# Nanobody variants against a Roizmanbacteria methyltransferase-domain protein

The target is a methylated-DNA-[protein]-cysteine S-methyltransferase DNA binding domain-containing protein from Candidatus Roizmanbacteria.

Target sequence: MKNEKEVEKQLLKLLEHIPKGKVTTYKILAEELNINNARFVGKMLHKNERPDMFPCHRVVRSDGSIAEGYAFGGRAAQIVLLKKEGVPFKASRVDISKALCILKHY

Starting nanobody, numbered sequentially: QVQLVESGGGLVQPGGSLRLSCAASGSDVSKNTMGWYRQAPGKQRELVAHISKPNFIIYADSVKGRFTISRDNAKNTVYLQMNSLKPEDTAVYYCNEYRPLPDGWDYGGGGFENSWGQGTQVTVSS

The two are predicted to dock like this:
Amino acid sequence: MKNEKEVEKQLLKLLEHIPKGKVTTYKILAEELNINNARFVGKMLHKNERPDMFPCHRVVRSDGSIAEGYAFGGRAAQIVLLKKEGVPFKASRVDISKALCILKHY
Amino acid sequence: QVQLVESGGGLVQPGGSLRLSCAASGSDVSKNTMGWYRQAPGKQRELVAHISKPNFIIYADSVKGRFTISRDNAKNTVYLQMNSLKPEDTAVYYCNEYRPLPDGWDYGGGGFENSWGQGTQVTVSS
Repeated sequence: MKNEKEVEKQLLKLLEHIPKGKVTTYKILAEELNINNARFVGKMLHKNERPDMFPCHRVVRSDGSIAEGYAFGGRAAQIVLLKKEGVPFKASRVDISKALCILKHY
Repeated sequence: QVQLVESGGGLVQPGGSLRLSCAASGSDVSKNTMGWYRQAPGKQRELVAHISKPNFIIYADSVKGRFTISRDNAKNTVYLQMNSLKPEDTAVYYCNEYRPLPDGWDYGGGGFENSWGQGTQVTVSS
């Protein structure tokens, strides 16, 4: 429980470093947080109380597809936000080759 | 059981205004993402606006600056104020509640449920 809360704080900090027009993936965030289940990242993103400060909408699947369960209105809302920010798409998927942000702490 | 009842649709001239209402029961509009979608004949249903806790608001580009979503927590009701209406706004407008599920974590974004109203027709014609 207390480890979960520390991981949640680290997740929000990572989100702050994803610039407008870029994305990261659940897999990359799981690796940065040293957790073995990317679905657990989704659970923590749903606890985000400040999507205006911590851009959880910039997290997509590794193939650029958008999960159905974005916390603040689902896939449709997430797509609108990403397109408004200029994130490049290839058909219905984020163009990962152009949009990926590599997160580095050190 | 969540029920969403839309009202306020109708026939209006281009440039006119309408206010849609969505009365909710069985849920608390202040605690979930509430929204409006629309569907014109032969087209896919599209997002118009969402309002989330904590007042995180999203508009489709096609309605930005003309439409305003709001909620009245005391009446458990969500509104869509539609100004400067155009013929392309003609559609059935649906109220939506999007409720993320704490235990439905299957696809990285979590599980969810949607509730939908029956829709209210908006017709903008010269």

All structures and binding effects here are computed predictions, not experimental measurements.

## S52->L + P100->A + G109->F

In the binder's CDR2, S52 rests against target F72. In CDR3, P100 grazes target H46 and A71, and G109 skims Y26, H46 and nearby loop residues. What do these changes do?

Result: The predicted effect is negative. L52 keeps target F72 and A100 meets A71, but F109 only brushes A67, and binder W105 loses target G42. Bulk at 109 may displace the loop.

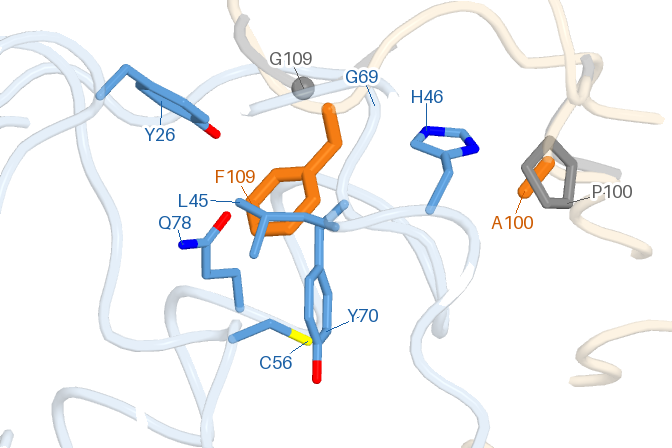
G109->F and P100->A near target Y26, H46 and Y70, with old side chains gray, new ones orange and target residues blue. Dashes in these pictures mark polar contacts in a single prediction; only those that persist from model to model count as bonds in the text.

## F56->S + I58->V + F112->H

CDR2's F56 touches target P51, D52, F72 and L81, while I58 lies against helix residues A77, V80 and L81. CDR3's F112 meets target E68. How do smaller side chains fare?

Result: The predicted effect is strongly negative, with no reliable complex modelled. Shrinking F56 and I58 probably uncovers a largely hydrophobic patch.

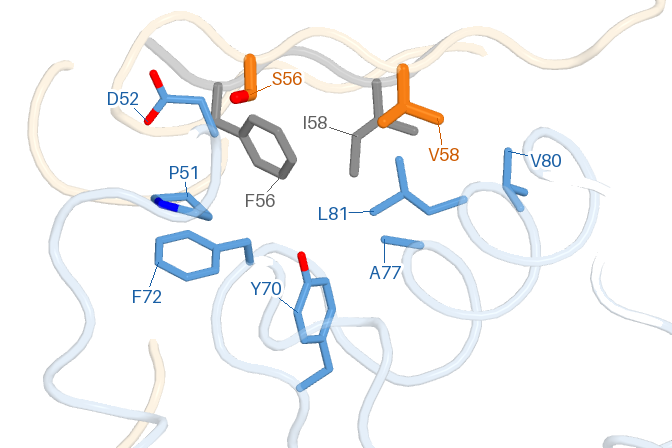
I58->V and F56->S near target F72, V80 and L81.

## S52->V + Y107->S + G108->T

Binder S52 contacts target F72. In CDR3, Y107 grazes target R39, R61 and A67, and G108 grazes Y26 and G42. What follows?

Result: This variant has a negative predicted effect. V52 retains target F72, S107 brushes R39 and T108's backbone hydrogen-bonds to R61, but binder I58 loses target A77. These contacts offer no clear explanation.

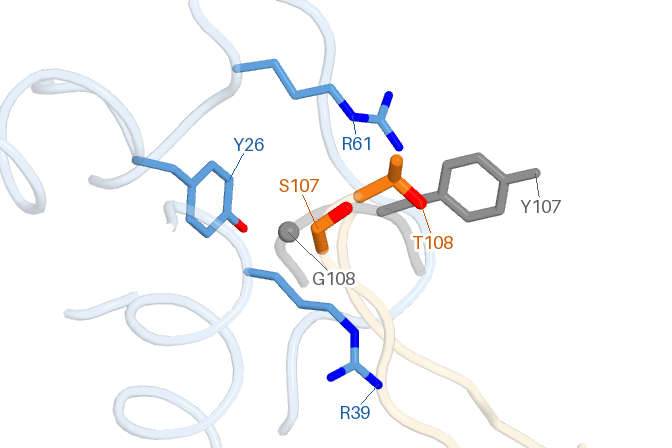
Y107->S and G108->T near target Y26, R39 and R61.

## K53->L + G109->L + G110->T

CDR2's K53 lightly touches target E49 and F72, while CDR3's G109 and G110 skim target H46 and G69. Does it matter if all three change?

Result: The effect is predicted to be negative. L53 settles against target P51 and F72, but L109 only grazes R61, T110 makes no lasting contact, and binder W105 loses target K43. The loop may need glycine's flexibility.

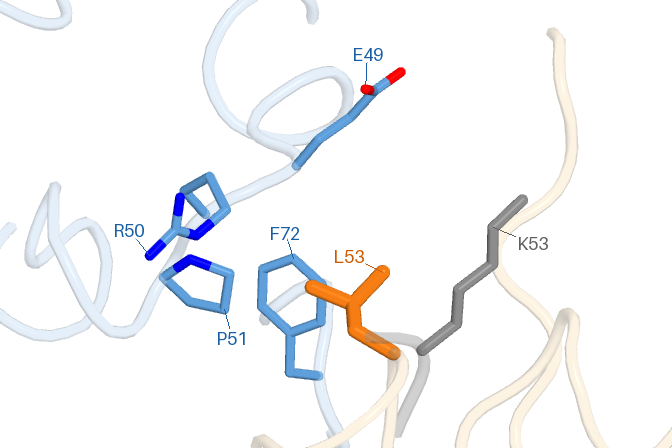
K53->L near target E49, P51 and F72.

## F56->V + I58->Y + Y107->E + F112->Y

Binder F56 and I58 cover the target patch around L81, Y107 brushes R39 and R61, and F112 meets E68. What is the combined effect?

Result: A large negative effect is predicted, and the binding mode is uncertain. Glutamate could suit the target's arginines, but reshaping the hydrophobic pair may outweigh that.

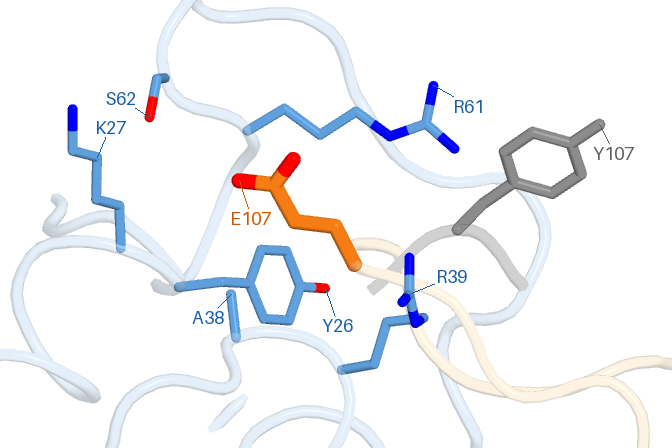
Y107->E near target R39 and R61.

## T33->N + P54->D + G108->L + G110->E

CDR1's T33 sits against target F72 and G73, and CDR2's P54 grazes E49, R50 and P51. Binder G108 and G110 make only light contacts. How does this variant compare?

Result: The predicted effect is sharply negative, leaving no dependable pose. Crowding at 33 or lost CDR3 flexibility could be responsible.

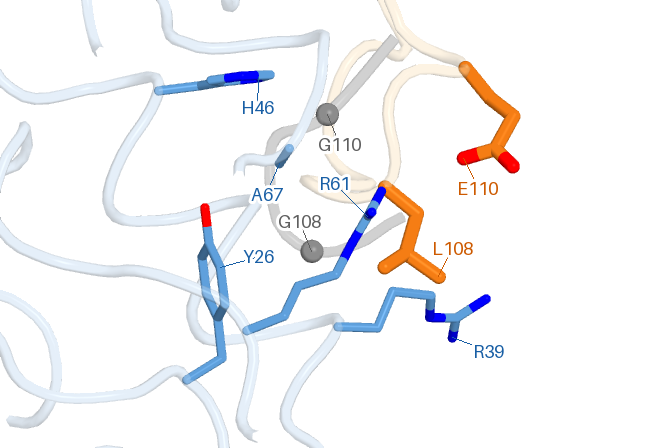
G108->L and G110->E near target Y26, H46 and R61.

## S52->Y + P102->A + Y107->G

Binder S52 touches target F72, CDR3's P102 has no persistent partner, and Y107 skims target R39, R61 and A67. What happens here?

Result: The predicted effect is positive, and this becomes the best design so far, carrying all three changes forward. Y52 spans target P51 and F72, A102 grazes K43, and G107's backbone hydrogen-bonds to R61. Binder P100 and L101 now engage target H46, while W105 trades G42 and K43 for A38. Wider aromatic coverage and a resettled CDR3 may both contribute.

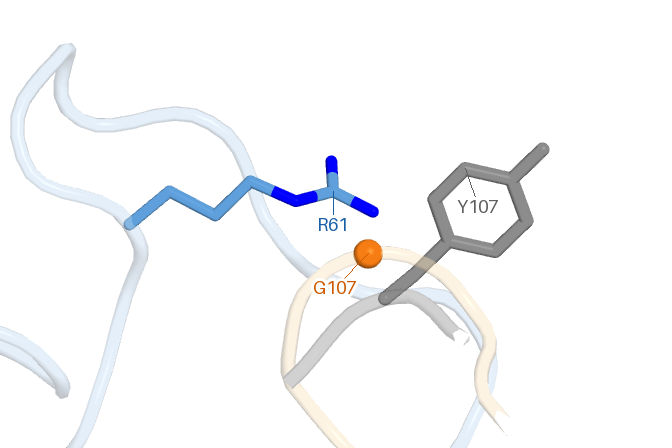
Y107->G beside target R61.

## Y98->T + A102->W + G110->N

CDR3's Y98 lies along target Y70, A71, G73 and G74, hydrogen-bonding to the backbone of E68 and Y70. Binder A102 grazes target K43, and G110 grazes H46 and G69. What do the replacements do?

Result: Their predicted effect is strongly negative, with no trustworthy placement. Threonine probably cannot cover the loop as a ring does.

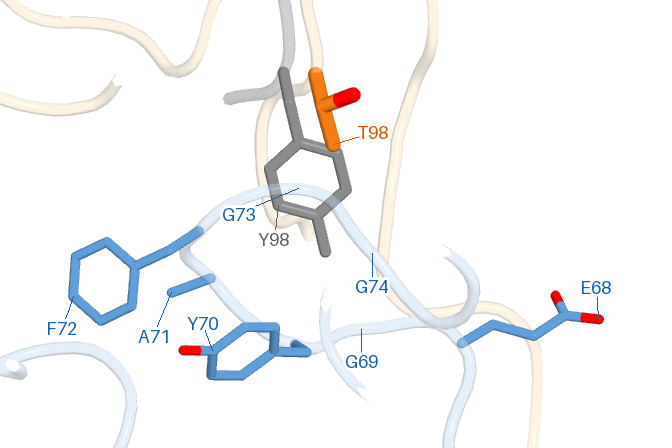
Y98->T beside the target loop from E68 to G74.

## Y52->R + I58->L + G108->R + F112->Y

Binder Y52 covers target P51 and F72, and I58 meets A77, V80 and L81. Binder G108 skims target Y26, G42 and A67, while F112 contacts E68 and G69. How does this set fare?

Result: The prediction is heavily negative and the pose unresolved. Arginine may suit the nonpolar surface at 52 poorly, and at 108 it could repel target R39 or R61.

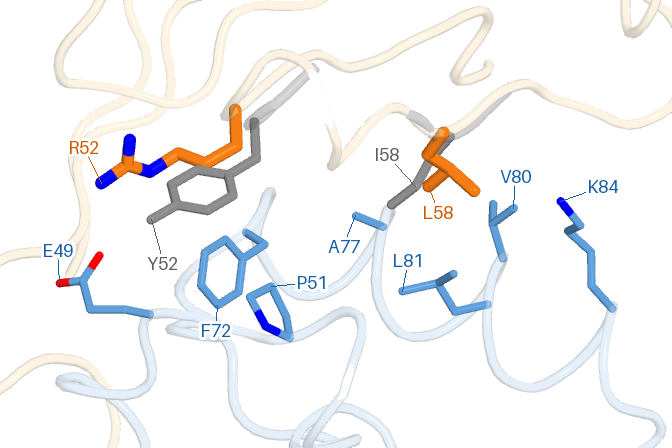
I58->L and Y52->R near target P51, F72 and L81.

## T33->D + P100->A + L101->M

Binder T33 touches target F72. P100 leans on target H46, which also hydrogen-bonds to binder L101's backbone. What is the outcome?

Result: The predicted effect is very negative, without a credible complex. Burying a charge beside target F72 may be costly, as may losing proline's rigidity.

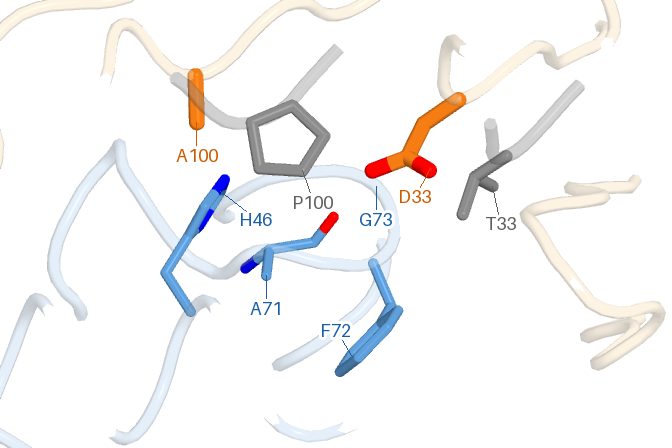
T33->D and P100->A near target H46 and F72.

## T33->R + I58->T + Y98->W + G111->Y

Binder T33 and Y98 contact the target's F72 loop, I58 rests by V80, and CDR3's G111 brushes H46. What does this combination do?

Result: Again the predicted effect is strongly negative, and no pose is convincing. Arginine and tryptophan may crowd the loop, while threonine offers the helix less hydrophobic surface.

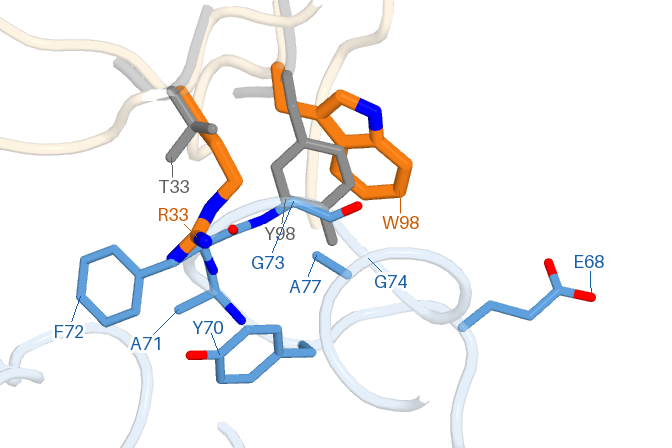
Y98->W and T33->R near target Y70 and F72, overlaid on the earlier design's pose.

## Y52->K + N55->R + I58->Y + G111->T

In CDR2, Y52 covers target P51 and F72, N55 hydrogen-bonds to D52, and I58 meets V80 and L81. Binder G111 grazes target H46. How do the new residues compare?

Result: A strongly negative effect is computed, with no settled pose. Arginine might pair with target D52, but the nonpolar contacts at 52 and 58 probably matter more.

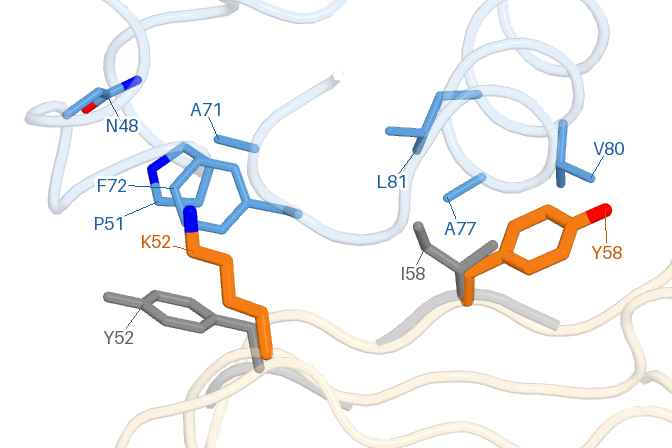
I58->Y and Y52->K near target P51, F72 and V80, overlaid on the earlier design's pose.

## Y52->H + I58->P + L101->I

Binder Y52 contacts target P51 and F72, I58 contacts the V80 helix, and L101's backbone binds H46. What effect do these changes have?

Result: The predicted effect is markedly negative, and the complex cannot be placed reliably. Proline may distort the binder strand carrying 58.

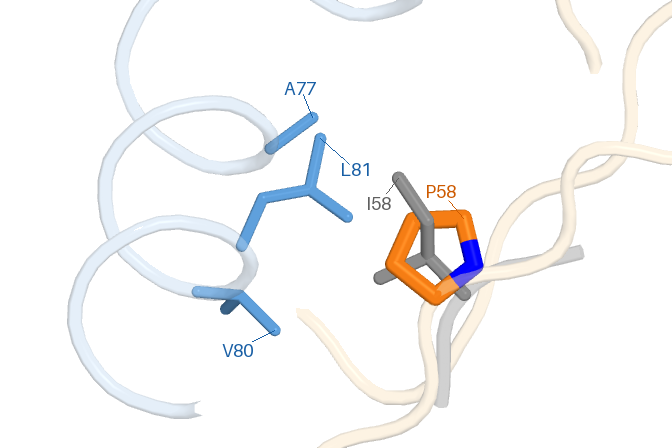
I58->P near target A77, V80 and L81.

## F56->W + Y98->L + D106->H + G109->T

Binder F56 and Y98 flank the target's F72 loop. In CDR3, D106 hydrogen-bonds with target R61, E68 and G69, and G109's backbone with Y26 and H46. What follows from replacing them?

Result: The predicted effect is strongly negative despite new contacts. W56 adds a hydrogen bond to target Y70, and H106 bonds with Y26, G42 and C56. However, L98 retains only target G73, T109 merely grazes E68, and binder F112 loses E68. Losing the ring at 98 and the original hydrogen bonds likely outweighs the gains.

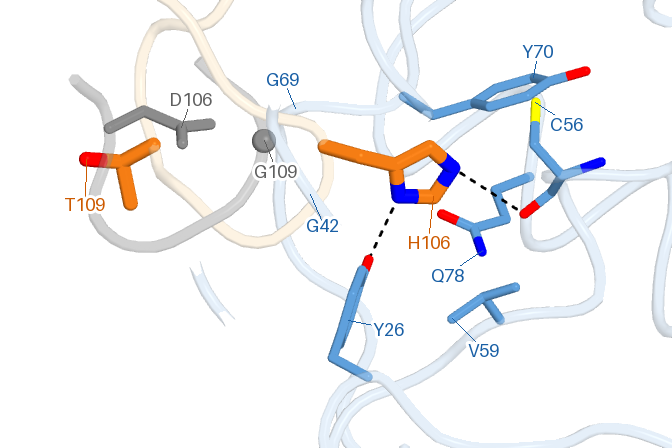
D106->H and G109->T near target Y26, G42 and C56, with the old binder overlaid on the new pose.

## H50->E + W105->Y + G107->D

CDR2's H50 touches target G73. CDR3's W105 lies against target A38 and R39, and G107's backbone binds R61. How does this variant perform?

Result: Its predicted effect is large and negative. E50 and D107 make only glancing contacts, and Y105 shifts to target G42, K43 and H46. Binder P100 and L101 lose target H46, and D106 loses R61, suggesting that CDR3 is dislodged.

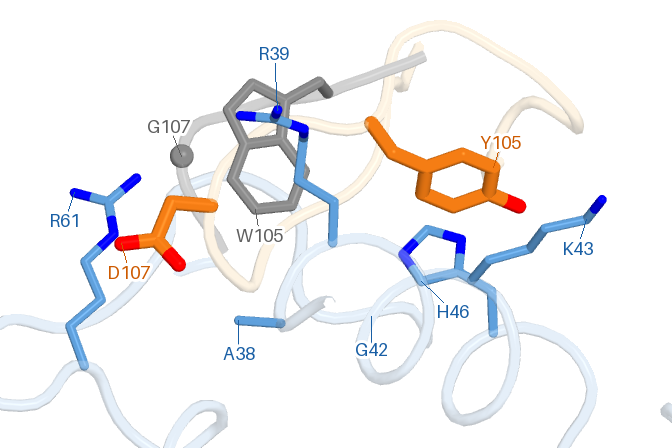
W105->Y and G107->D near target R39, H46 and R61.

## V29->I + T33->S + N55->Y + Y98->F

CDR1's V29 has no stable partner, and T33 touches target F72. Binder N55 hydrogen-bonds to target D52, and Y98 to the backbone of the loop it covers. What happens when all four change?

Result: The predicted effect is positive, and all four changes are kept. I29 still has no lasting contact, but S33 hydrogen-bonds to target F72's backbone. Y55 bonds to target E49's backbone and rests against R50 and D52. F98 covers target G69, Y70, A71, G73 and G74, suggesting that the ring matters more than the hydroxyl. Binder Y37 gains a hydrogen bond to target G73's backbone, and P100 reaches A71. No change can be credited alone.

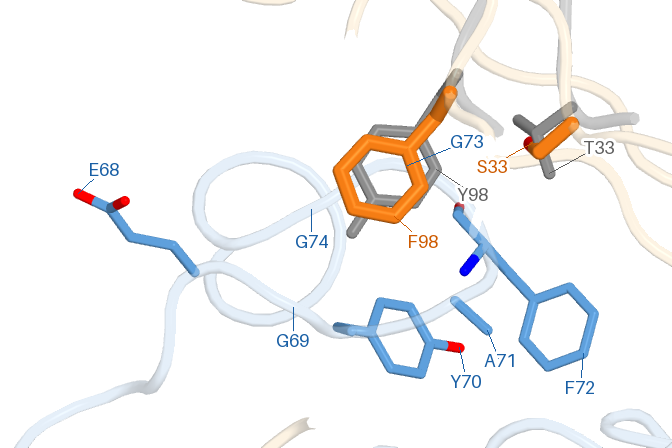
Y98->F and T33->S beside the target loop from E68 to G74.

## What the target wants

The best design overall combines V29->I + T33->S + S52->Y + N55->Y + Y98->F + P102->A + Y107->G. Its predicted gain over the start is large, and its interface is modelled with confidence.

Final sequence: QVQLVESGGGLVQPGGSLRLSCAASGSDISKNSMGWYRQAPGKQRELVAHIYKPYFIIYADSVKGRFTISRDNAKNTVYLQMNSLKPEDTAVYYCNEFRPLADGWDGGGGGFENSWGQGTQVTVSS

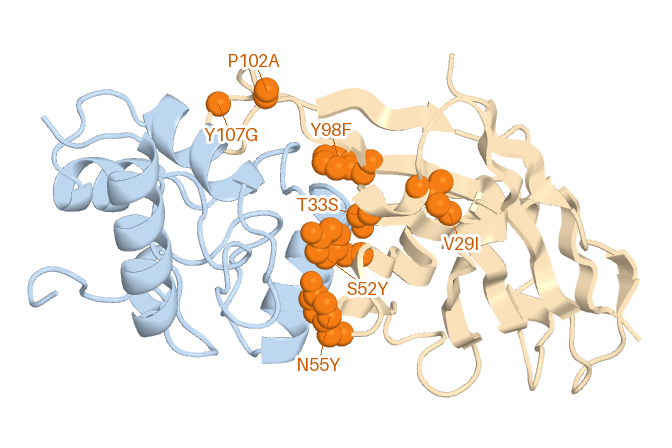
The final complex, with the target pale blue, the binder pale orange and changed side chains as orange spheres.

Because changes come in groups, preferences at single positions are inferences. The predictions favor aromatic cover for the target's loops around P51 and F72, supplied by binder Y52, Y55, F56 and F98, with a small hydroxyl side chain at 33. Binder L47 and I58 provide hydrophobic contact with the target helix from A76 to L81, and every variant replacing I58 fares far worse in prediction.

In CDR3, the predictions favor P100 against target H46, W105 against A38 and R39, and F112 against E68 and G69. They also favor D106 and a flexible glycine run from 107 to 111, where the backbone can reach target Y26, H46 and R61. They disfavor charge at binder 33, 50 or 52, losing the ring at 56 or 98, enlarging either to tryptophan, and adding bulk to the glycine run.